Nanobody design against a bacterial winged helix-turn-helix regulator

One leucine stands apart at this binding site, because it lies on a strand while the residues around it belong to helices. The target is a bacterial winged helix-turn-helix transcriptional regulator, possibly a single domain of it, and the binder is a 124-residue nanobody. All structures and binding outcomes here come from a model's assessment of predicted interfaces, with nothing measured.

Target sequence: MVEQSAHLDAVFHALSDPTRRAMLGHLAERERTIGELATPFRMTLAGASKHVRVLERAGLVTRMIRGRTHLCRLQAERLAEADAWLRHYERFWNNSLDILEDLLREDDRKETETKEG

Starting nanobody: QVQLQESGGGLVQPGGSLRLSCAASGRTFSFHAMGWFRQAPGKGREFVASIIVIFDSIDYTDSVKGRFTISRDNAKNTMYLQMNNLKPEDTATYYCARGDSVLGPRRPENYDHWGQGTQVTVSS

Predicted complex (target, then binder):
């Protein structure tokens, strides 16, 4: 529970920045180096690395090292988990509203049985 | 389950325009790759365009850049492909598709749900 909540916080934090979302779009196409991720945004390697670390902490990106080359790869599993979590809470909200509605209808039905007596 | 239905195909002259629609039943597409593919007779399915809403990511194959525009209407749960300046080589059956994952949006094998297709014919 606590670990899952912290994991989801990291994913949504990572997704809250438009630059990081665009980086994920590039990584959905193929693996890329930090330099390749930096170029479209005209940022330094240090700036791009900072964004990549946020994505890595969220589990949305992993890094493979081949010699001096660092390749970033998108990990779609954590994104799918966040989507599933949102859908789970959507159903929870809908179910809770249905339960409340049923309880209100039971109150409205009144004591029709008292009319029998 | 997700069901996809294309419409808007037809016969046009070179230089003409068409707008294809992909109506979806079911959930929103924000966390999925959505794509348009086309297939000419005797060929495999060719990537045309893709959108990943959560990433603000849109991609096109080179031969359609500047002529085709992918877009979405969230209220109607519908994806569109506006096709301008059509050429005979654009003649094909066009399919919309949804992936369960956002990975590899150019690759048809990464898409899990497909529409039935709509025919676009460009002839002089």
């Amino acid at each position: 529970m606590v670990e899952q909540s912290a994991h989801l916080d990291a994913v949504f934090h990572a997704l809250s920045d438009p630059t990081r979302r665009a980086m994920l779009g590039h990584l959905a196409e193929r693996e890329r180096t930090i330099g390749e991720l930096a170029t479209p945004f005209r940022m330094t390697l240090a700036g791009a690395s900072k964004h990549v670390r946020v994505l890595e902490r969220a589990g949305l990106v992993t890094r493979m090292i081949r010699g001096r080359t660092h390749l970033c790869r998108l990990q779609a599993e954590r994104l799918a988990e966040a989507d599933a979590w949102l859908r789970h809470y959507e159903r929870f909200w809908n179910n809770s509203l249905d339960i409340l509605e049923d309880l209100l209808r039971e109150d409205d039905r009144k004591e029709t049985e008292t009319k029998e007596g | 389950q997700v069901q996809l239905q294309e419409s808007g195909g037809g016969l046009v002259q070179p230089g003409g325009s068409l707008r294809l629609s992909c109506a979806a039943s079911g959930r929103t597409f924000s966390f999925h790759a959505m794509g348009w593919f086309r297939q000419a007779p005797g060929k495999g399915r060719e990537f045309v365009a893709s959108i990943i809403v959560i990433f603000d990511s849109i991609d096109y194959t080179d031969s359609v850049k500047g002529r085709f525009t992918i877009s979405r209407d969230n209220a109607k749960n519908t994806m569109y492909l506006q096709m301008n300046n059509l050429k005979p080589e654009d003649t094909a059956t066009y399919y919309c598709a949804r992936g369960d994952s956002v990975l590899g949006p150019r690759r048809p094998e990464n898409y899990d749900h497909w529409g039935q297709g709509t025919q676009v014919t460009v002839s002089s």

Residues are numbered sequentially along each chain, without an antibody numbering scheme. In the starting model, the nanobody's CDR1 loop lies against target Leu79, Asp83, Leu86 and Arg87. CDR2 meets the helix carrying Arg21, Leu24 and Gly25 and reaches Leu79 and the strand residue, Leu74. CDR3 covers Ala28, Leu74, Ala76 and Leu79. Each trial makes one change to the template, meaning the best design so far, and is compared with it.

Trial 1. Changing isoleucine 52 to glutamate in CDR2 is expected to reduce affinity sharply. The isoleucine only grazes target Ala28, yet with glutamate the model cannot place the nanobody reliably. So light a contact hardly explains the loss. The isoleucine may support the neighbouring loops, or a negative charge may be unwelcome at the edge of a nonpolar surface. The starting design remains the template.

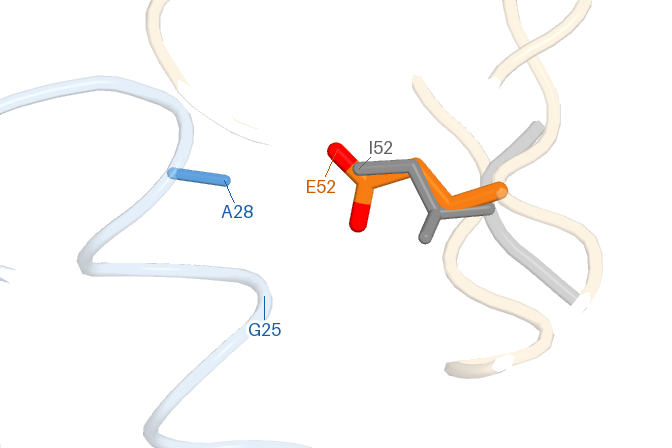
Isoleucine 52 to glutamate, overlaid on the earlier pose near target Gly25 and Ala28, with the old side chain in gray, the new one in orange and target residues in blue. These views use one predicted model apiece and draw its polar contacts as dashes; the text follows the consensus of the predictions, so the two can differ.

Trial 2. Arginine 27 to leucine, in CDR1, comes out ahead in the prediction. The arginine rests against target Arg87, bringing two positive charges close together, whereas the leucine has no lasting contact with the target. The gain therefore probably comes from relieving repulsion, which seems to outweigh the lost packing. The Leu27 design becomes the template.

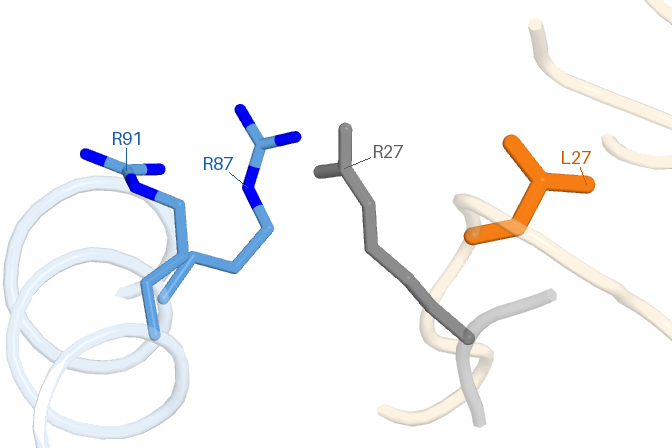
Arginine 27 to leucine, shown with target Arg87 and Arg91.

Trial 3. With valine 102 changed to tyrosine in CDR3, the design ranks far lower. In the template, the valine fits against target Leu74 and Leu79, a compact hydrocarbon side chain meeting others of its kind. The tyrosine variant has no dependable binding arrangement, plausibly because a large ring cannot fit in the space the valine fills. Val102 stays.

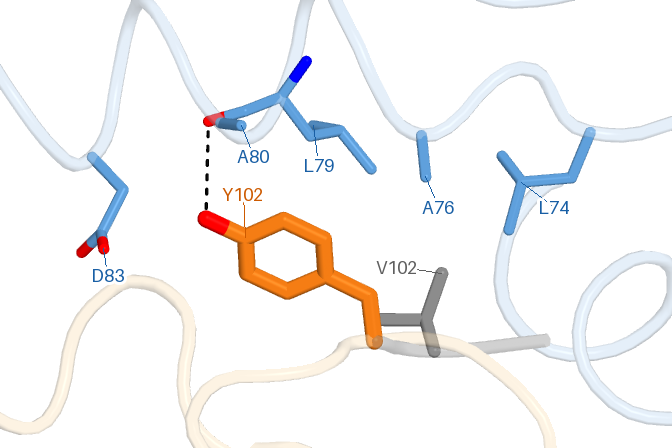
Valine 102 to tyrosine, with target Leu74, Ala76, Leu79, Ala80 and Asp83.

Trial 4. Serine 57 to threonine, in CDR2, leaves the ranking about level. The serine just brushes target Gly25, and threonine, with its extra methyl group, sits more fully against it. Nanobody Leu27 also comes into contact with target Arg87. The added packing brings no evident advantage, and the template keeps its serine.

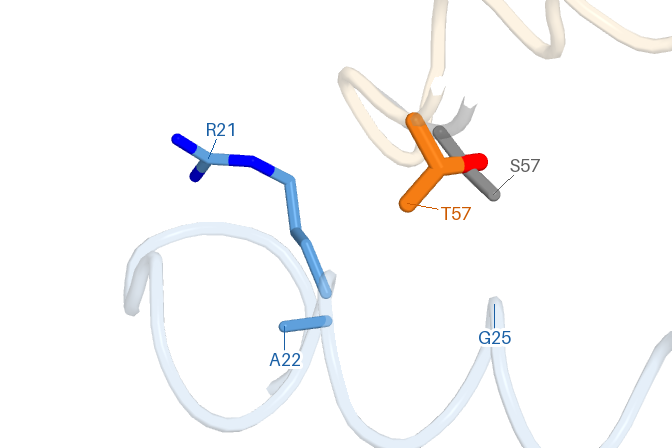
Serine 57 to threonine, beside target Arg21, Ala22 and Gly25.

Trial 5. Valine 102 to methionine falls far behind in the prediction. The valine's fit against target Leu74 and Leu79 gives way to a complex the model cannot settle on. Methionine is nonpolar and flexible, so hydrophobic character alone appears insufficient here. Taken with the tyrosine result, this suggests that the position needs a short side chain, perhaps a branched one. The valine is retained.

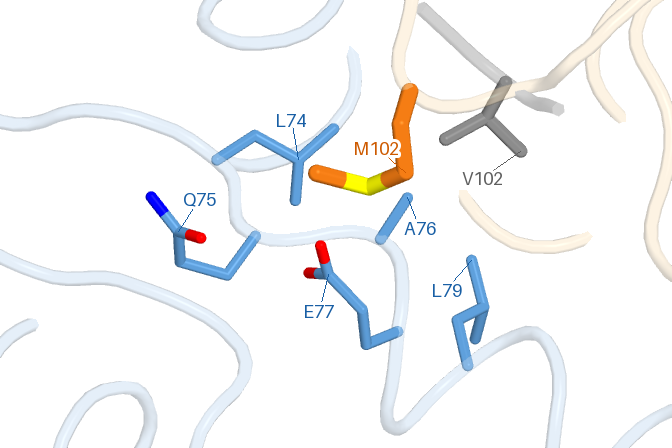
Valine 102 to methionine, overlaid on the earlier pose near target Leu74, Ala76 and Leu79.

Trial 6. Changing proline 105 to valine in CDR3 is expected to reduce affinity greatly. The proline lies against target Ala28, and the valine variant finds no convincing position on the target. Since both side chains are small and nonpolar, the likelier difference is the proline ring, which restricts the backbone. That restraint may help the adjacent nanobody Gly104 form its backbone-to-backbone hydrogen bond with Ala28. The change is dropped.

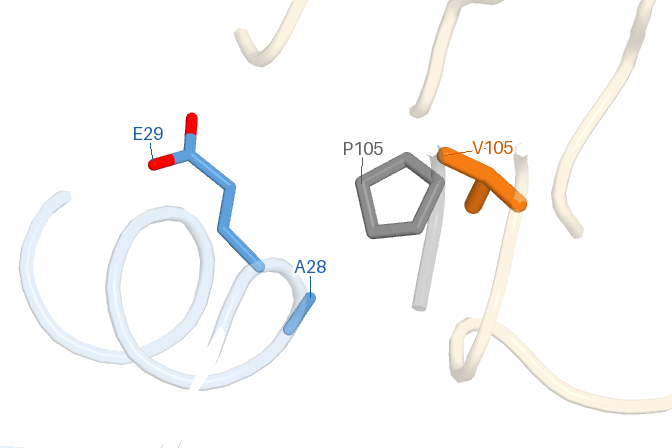
Proline 105 to valine, next to target Ala28 and Glu29.

Trial 7. Leucine 103 to lysine, also in CDR3, ranks much lower than the template. The leucine covers target Leu74 on the strand and Ala76 in the helix that follows, and with lysine the placement of the nanobody becomes uncertain. Neither target side chain can compensate a charge, so a lysine is probably costly to shield from water here. Leu103 remains.

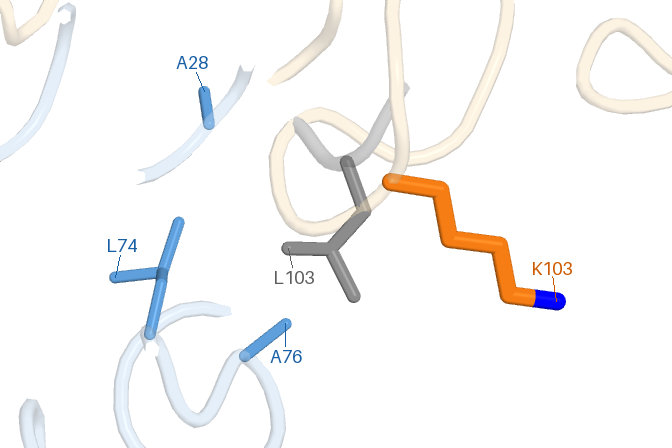
Leucine 103 to lysine, overlaid on the earlier pose with target Ala28, Leu74 and Ala76.

Trial 8. Threonine 28 to isoleucine, in CDR1, comes out far behind in the prediction. The threonine leans on target Arg87, a contact the isoleucine does not maintain. Elsewhere, nanobody Leu27 reaches target Glu90 and the backbone of nanobody Ile54 forms a hydrogen bond with target Arg21. A small polar residue may suit this charged edge better, although the contacts do not account for so large a drop. The template keeps Thr28.

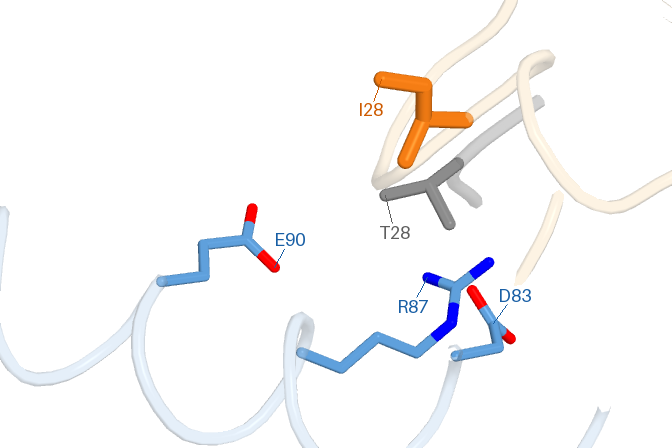
Threonine 28 to isoleucine, with target Asp83, Arg87 and Glu90.

Trial 9. Aspartate 59 to glycine, in CDR2, is expected to enhance affinity. The aspartate holds a negative charge close to target Glu29, which is also negative. The glycine makes no regular contact of its own, but nanobody Pro105 now touches Glu29 as well as Ala28. Removing the repulsion probably lets that part of the target sit more comfortably against CDR3. The change is carried forward, and the template now has both Leu27 and Gly59.

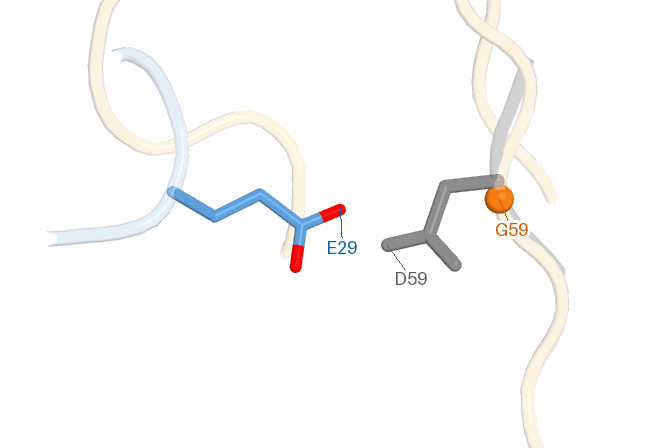
Aspartate 59 to glycine, shown with target Glu29.

Trial 10. The design with phenylalanine 55 changed to leucine in CDR2 ranks about even with the template. The ring spans target Leu15, Leu24, Gly25, Leu74 and Leu79, while the smaller leucine reaches only Leu24 and Gly25. Nanobody Thr28 also loses touch with target Arg87, and nanobody Ile54 with target Leu15. A new salt bridge between nanobody Asp56 and target Arg21 may offset these losses. A smaller nonpolar side chain thus seems tolerable, but Phe55 stays in the template.

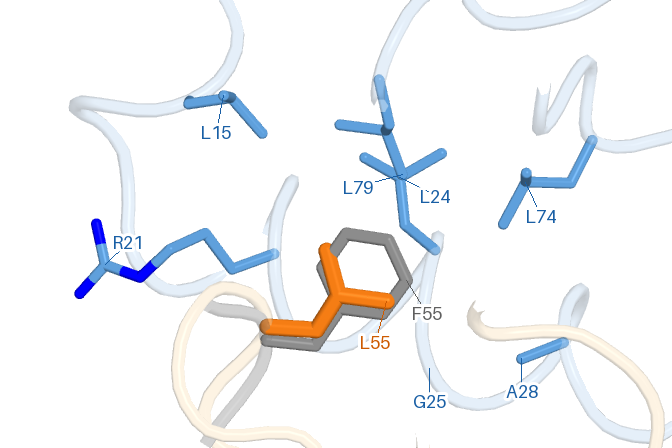
Phenylalanine 55 to leucine, among target Leu15, Leu24, Gly25, Leu74 and Leu79.

Trial 11. Proline 105 to glutamate is expected to reduce affinity steeply. In the current template the proline meets target Ala28 and Glu29, and the variant yields no trustworthy complex. Glutamate would put a negative charge beside Glu29, which may add to the penalty. Uncharged valine also fares badly here, however, so loss of the proline ring is the explanation that fits both. Pro105 is kept.

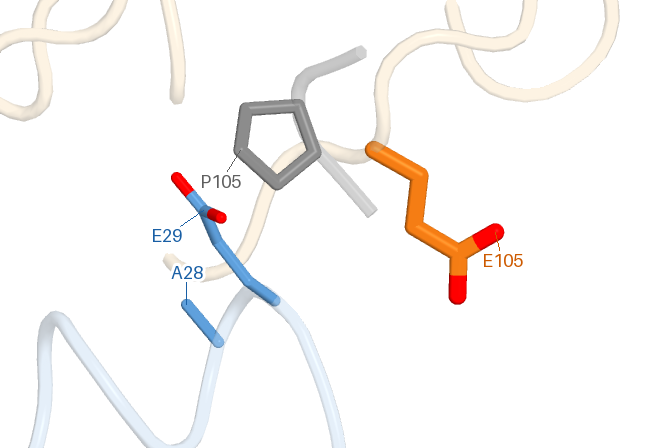
Proline 105 to glutamate, overlaid on the earlier pose beside target Ala28 and Glu29.

Trial 12. Changing isoleucine 54 to tyrosine in CDR2 puts the design far behind in the prediction. The isoleucine makes a nonpolar contact with target Leu15, and the model finds no clear docking for the tyrosine variant. The ring may be too bulky for the space, or its hydroxyl may lack a partner, and this trial cannot separate the two. The template is unchanged.

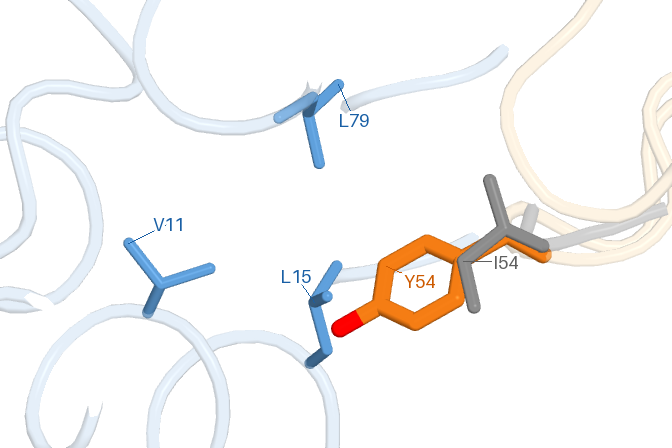
Isoleucine 54 to tyrosine, overlaid on the earlier pose near target Val11, Leu15 and Leu79.

Trial 13. Phenylalanine 55 to aspartate ranks far lower. The ring's broad contact with target Gly25 and the surrounding leucines is gone, and no well-defined complex takes its place. Because leucine is tolerated at this position, losing the ring is unlikely to be the whole cause. The more probable problem is a short, charged group in a hydrocarbon-lined hollow. The phenylalanine is retained.

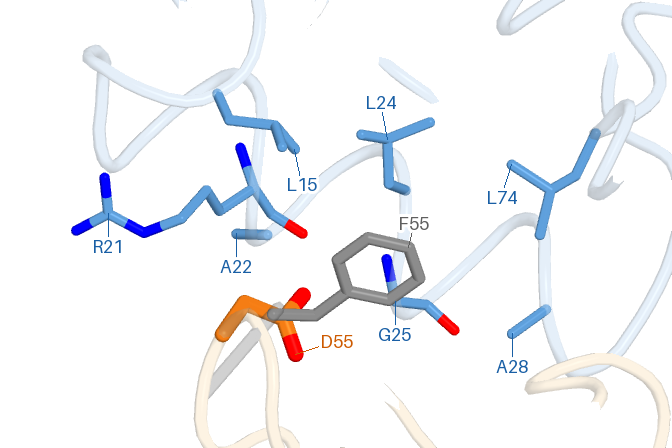
Phenylalanine 55 to aspartate, overlaid on the earlier pose with target Leu15, Arg21, Leu24, Gly25 and Leu74.

Trial 14. A large reduction in affinity is expected when phenylalanine 31, in CDR1, changes to tyrosine. The phenylalanine nestles against target Leu79, Asp83 and Leu86, whereas the tyrosine variant cannot be positioned with confidence. The only addition is a hydroxyl, which suggests that the ring's tip lies in a tight, nonpolar spot where the nearby Asp83 offers no useful hydrogen bond. Phe31 stays.

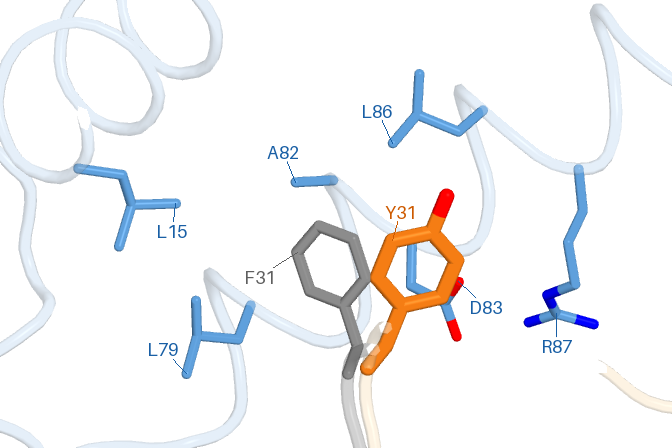
Phenylalanine 31 to tyrosine, with target Leu79, Ala82, Asp83 and Leu86.

Trial 15. Leucine 27 to glycine comes out roughly level in the prediction. Neither residue has a persistent contact with the target, although in the variant nanobody Arg106, in CDR3, rests against target Glu29. That the side chain can go without evident cost supports the idea that the gain in trial 2 comes from removing the arginine, with little owed to leucine itself. The template keeps Leu27.

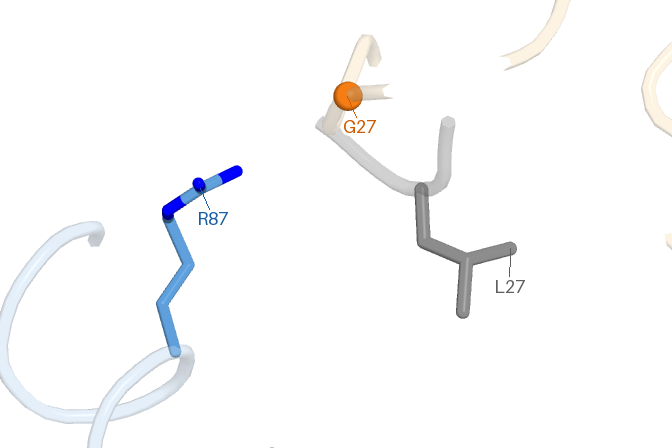
Leucine 27 to glycine near target Arg87, with the earlier nanobody overlaid on the new pose.

Trial 16. With phenylalanine 55 changed to tyrosine, the design ranks much lower. The phenylalanine sits among target Leu15, Leu24, Gly25, Leu74 and Leu79, and adding a hydroxyl leaves the model without a reliable binding mode. Leucine is tolerated here while aspartate and tyrosine are not, which points to a hollow that disfavors polar groups, even on a ring. The change is not adopted.

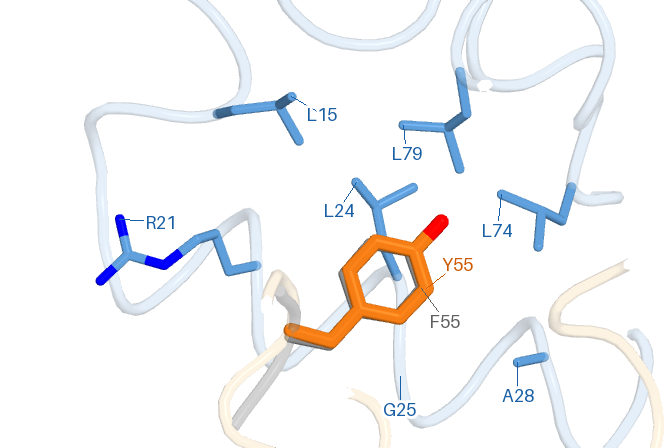
Phenylalanine 55 to tyrosine, surrounded by target Leu15, Leu24, Gly25, Leu74 and Leu79.

Trial 17. Leucine 103 to lysine, now made on the template carrying Gly59, again comes out far behind in the prediction. This time there is a complex to inspect: the lysine keeps the leucine's contacts with target Leu74 and Ala76 and adds a hydrogen bond to the Leu74 backbone. Nanobody Phe55 gains contact with target Ala28, but nanobody Val102 loses Leu74. The hydrogen bond apparently does not repay the cost of placing a charge on this nonpolar patch. Leu103 is kept.

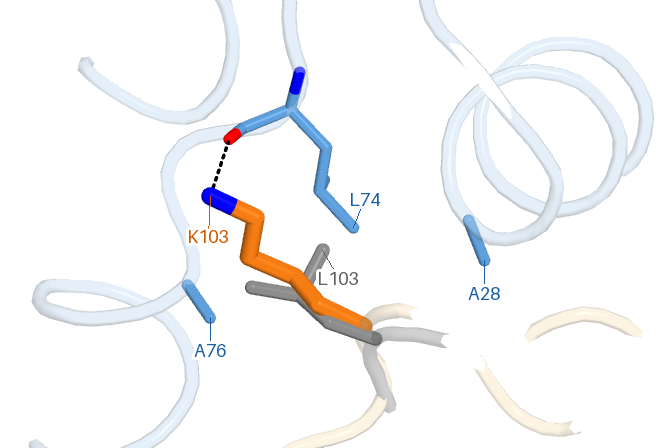
Leucine 103 to lysine in the Gly59 design, with target Ala28, Leu74 and Ala76.

The best design overall carries two changes, arginine 27 to leucine and aspartate 59 to glycine. It ranks far higher than the starting nanobody, with moderate confidence in its predicted interface.

Final nanobody: QVQLQESGGGLVQPGGSLRLSCAASGLTFSFHAMGWFRQAPGKGREFVASIIVIFDSIGYTDSVKGRFTISRDNAKNTMYLQMNNLKPEDTATYYCARGDSVLGPRRPENYDHWGQGTQVTVSS

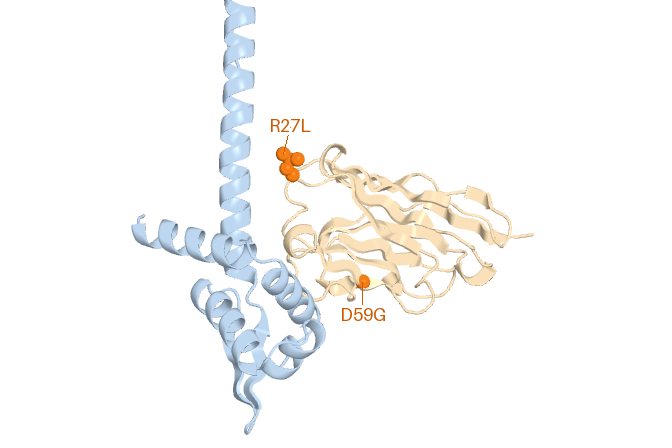
The whole final complex, with the target in pale blue, the nanobody in pale orange and the residues changed from the start, Leu27 and Gly59, as orange spheres.

The predictions favor a binder that covers the target's leucine-rich surface with closely fitting nonpolar side chains. Nanobody Phe31 serves the region around target Leu79 and Leu86, and Ile54 meets Leu15. Position 55 takes phenylalanine, or about equally leucine, against target Leu24 and Gly25. In CDR3, the model prefers compact Val102 against target Leu74 and Leu79, and uncharged Leu103 over Leu74 and Ala76. It also prefers Pro105, next to the backbone hydrogen bond between nanobody Gly104 and target Ala28.

At the edges, the predictions favor removing like charges, even with no new contact from the replacement. That means avoiding a positive residue at nanobody position 27, near target Arg87, and a negative one at position 59, near target Glu29. In the final model Glu29 forms a salt bridge with nanobody Arg106, though no trial tests that residue. Threonine is preferred to isoleucine at nanobody position 28. The changes to avoid, by these predictions, are charges at positions 52, 55 and 103, tyrosine at 31, 54 and 55, larger side chains at 102, and loss of the proline at 105.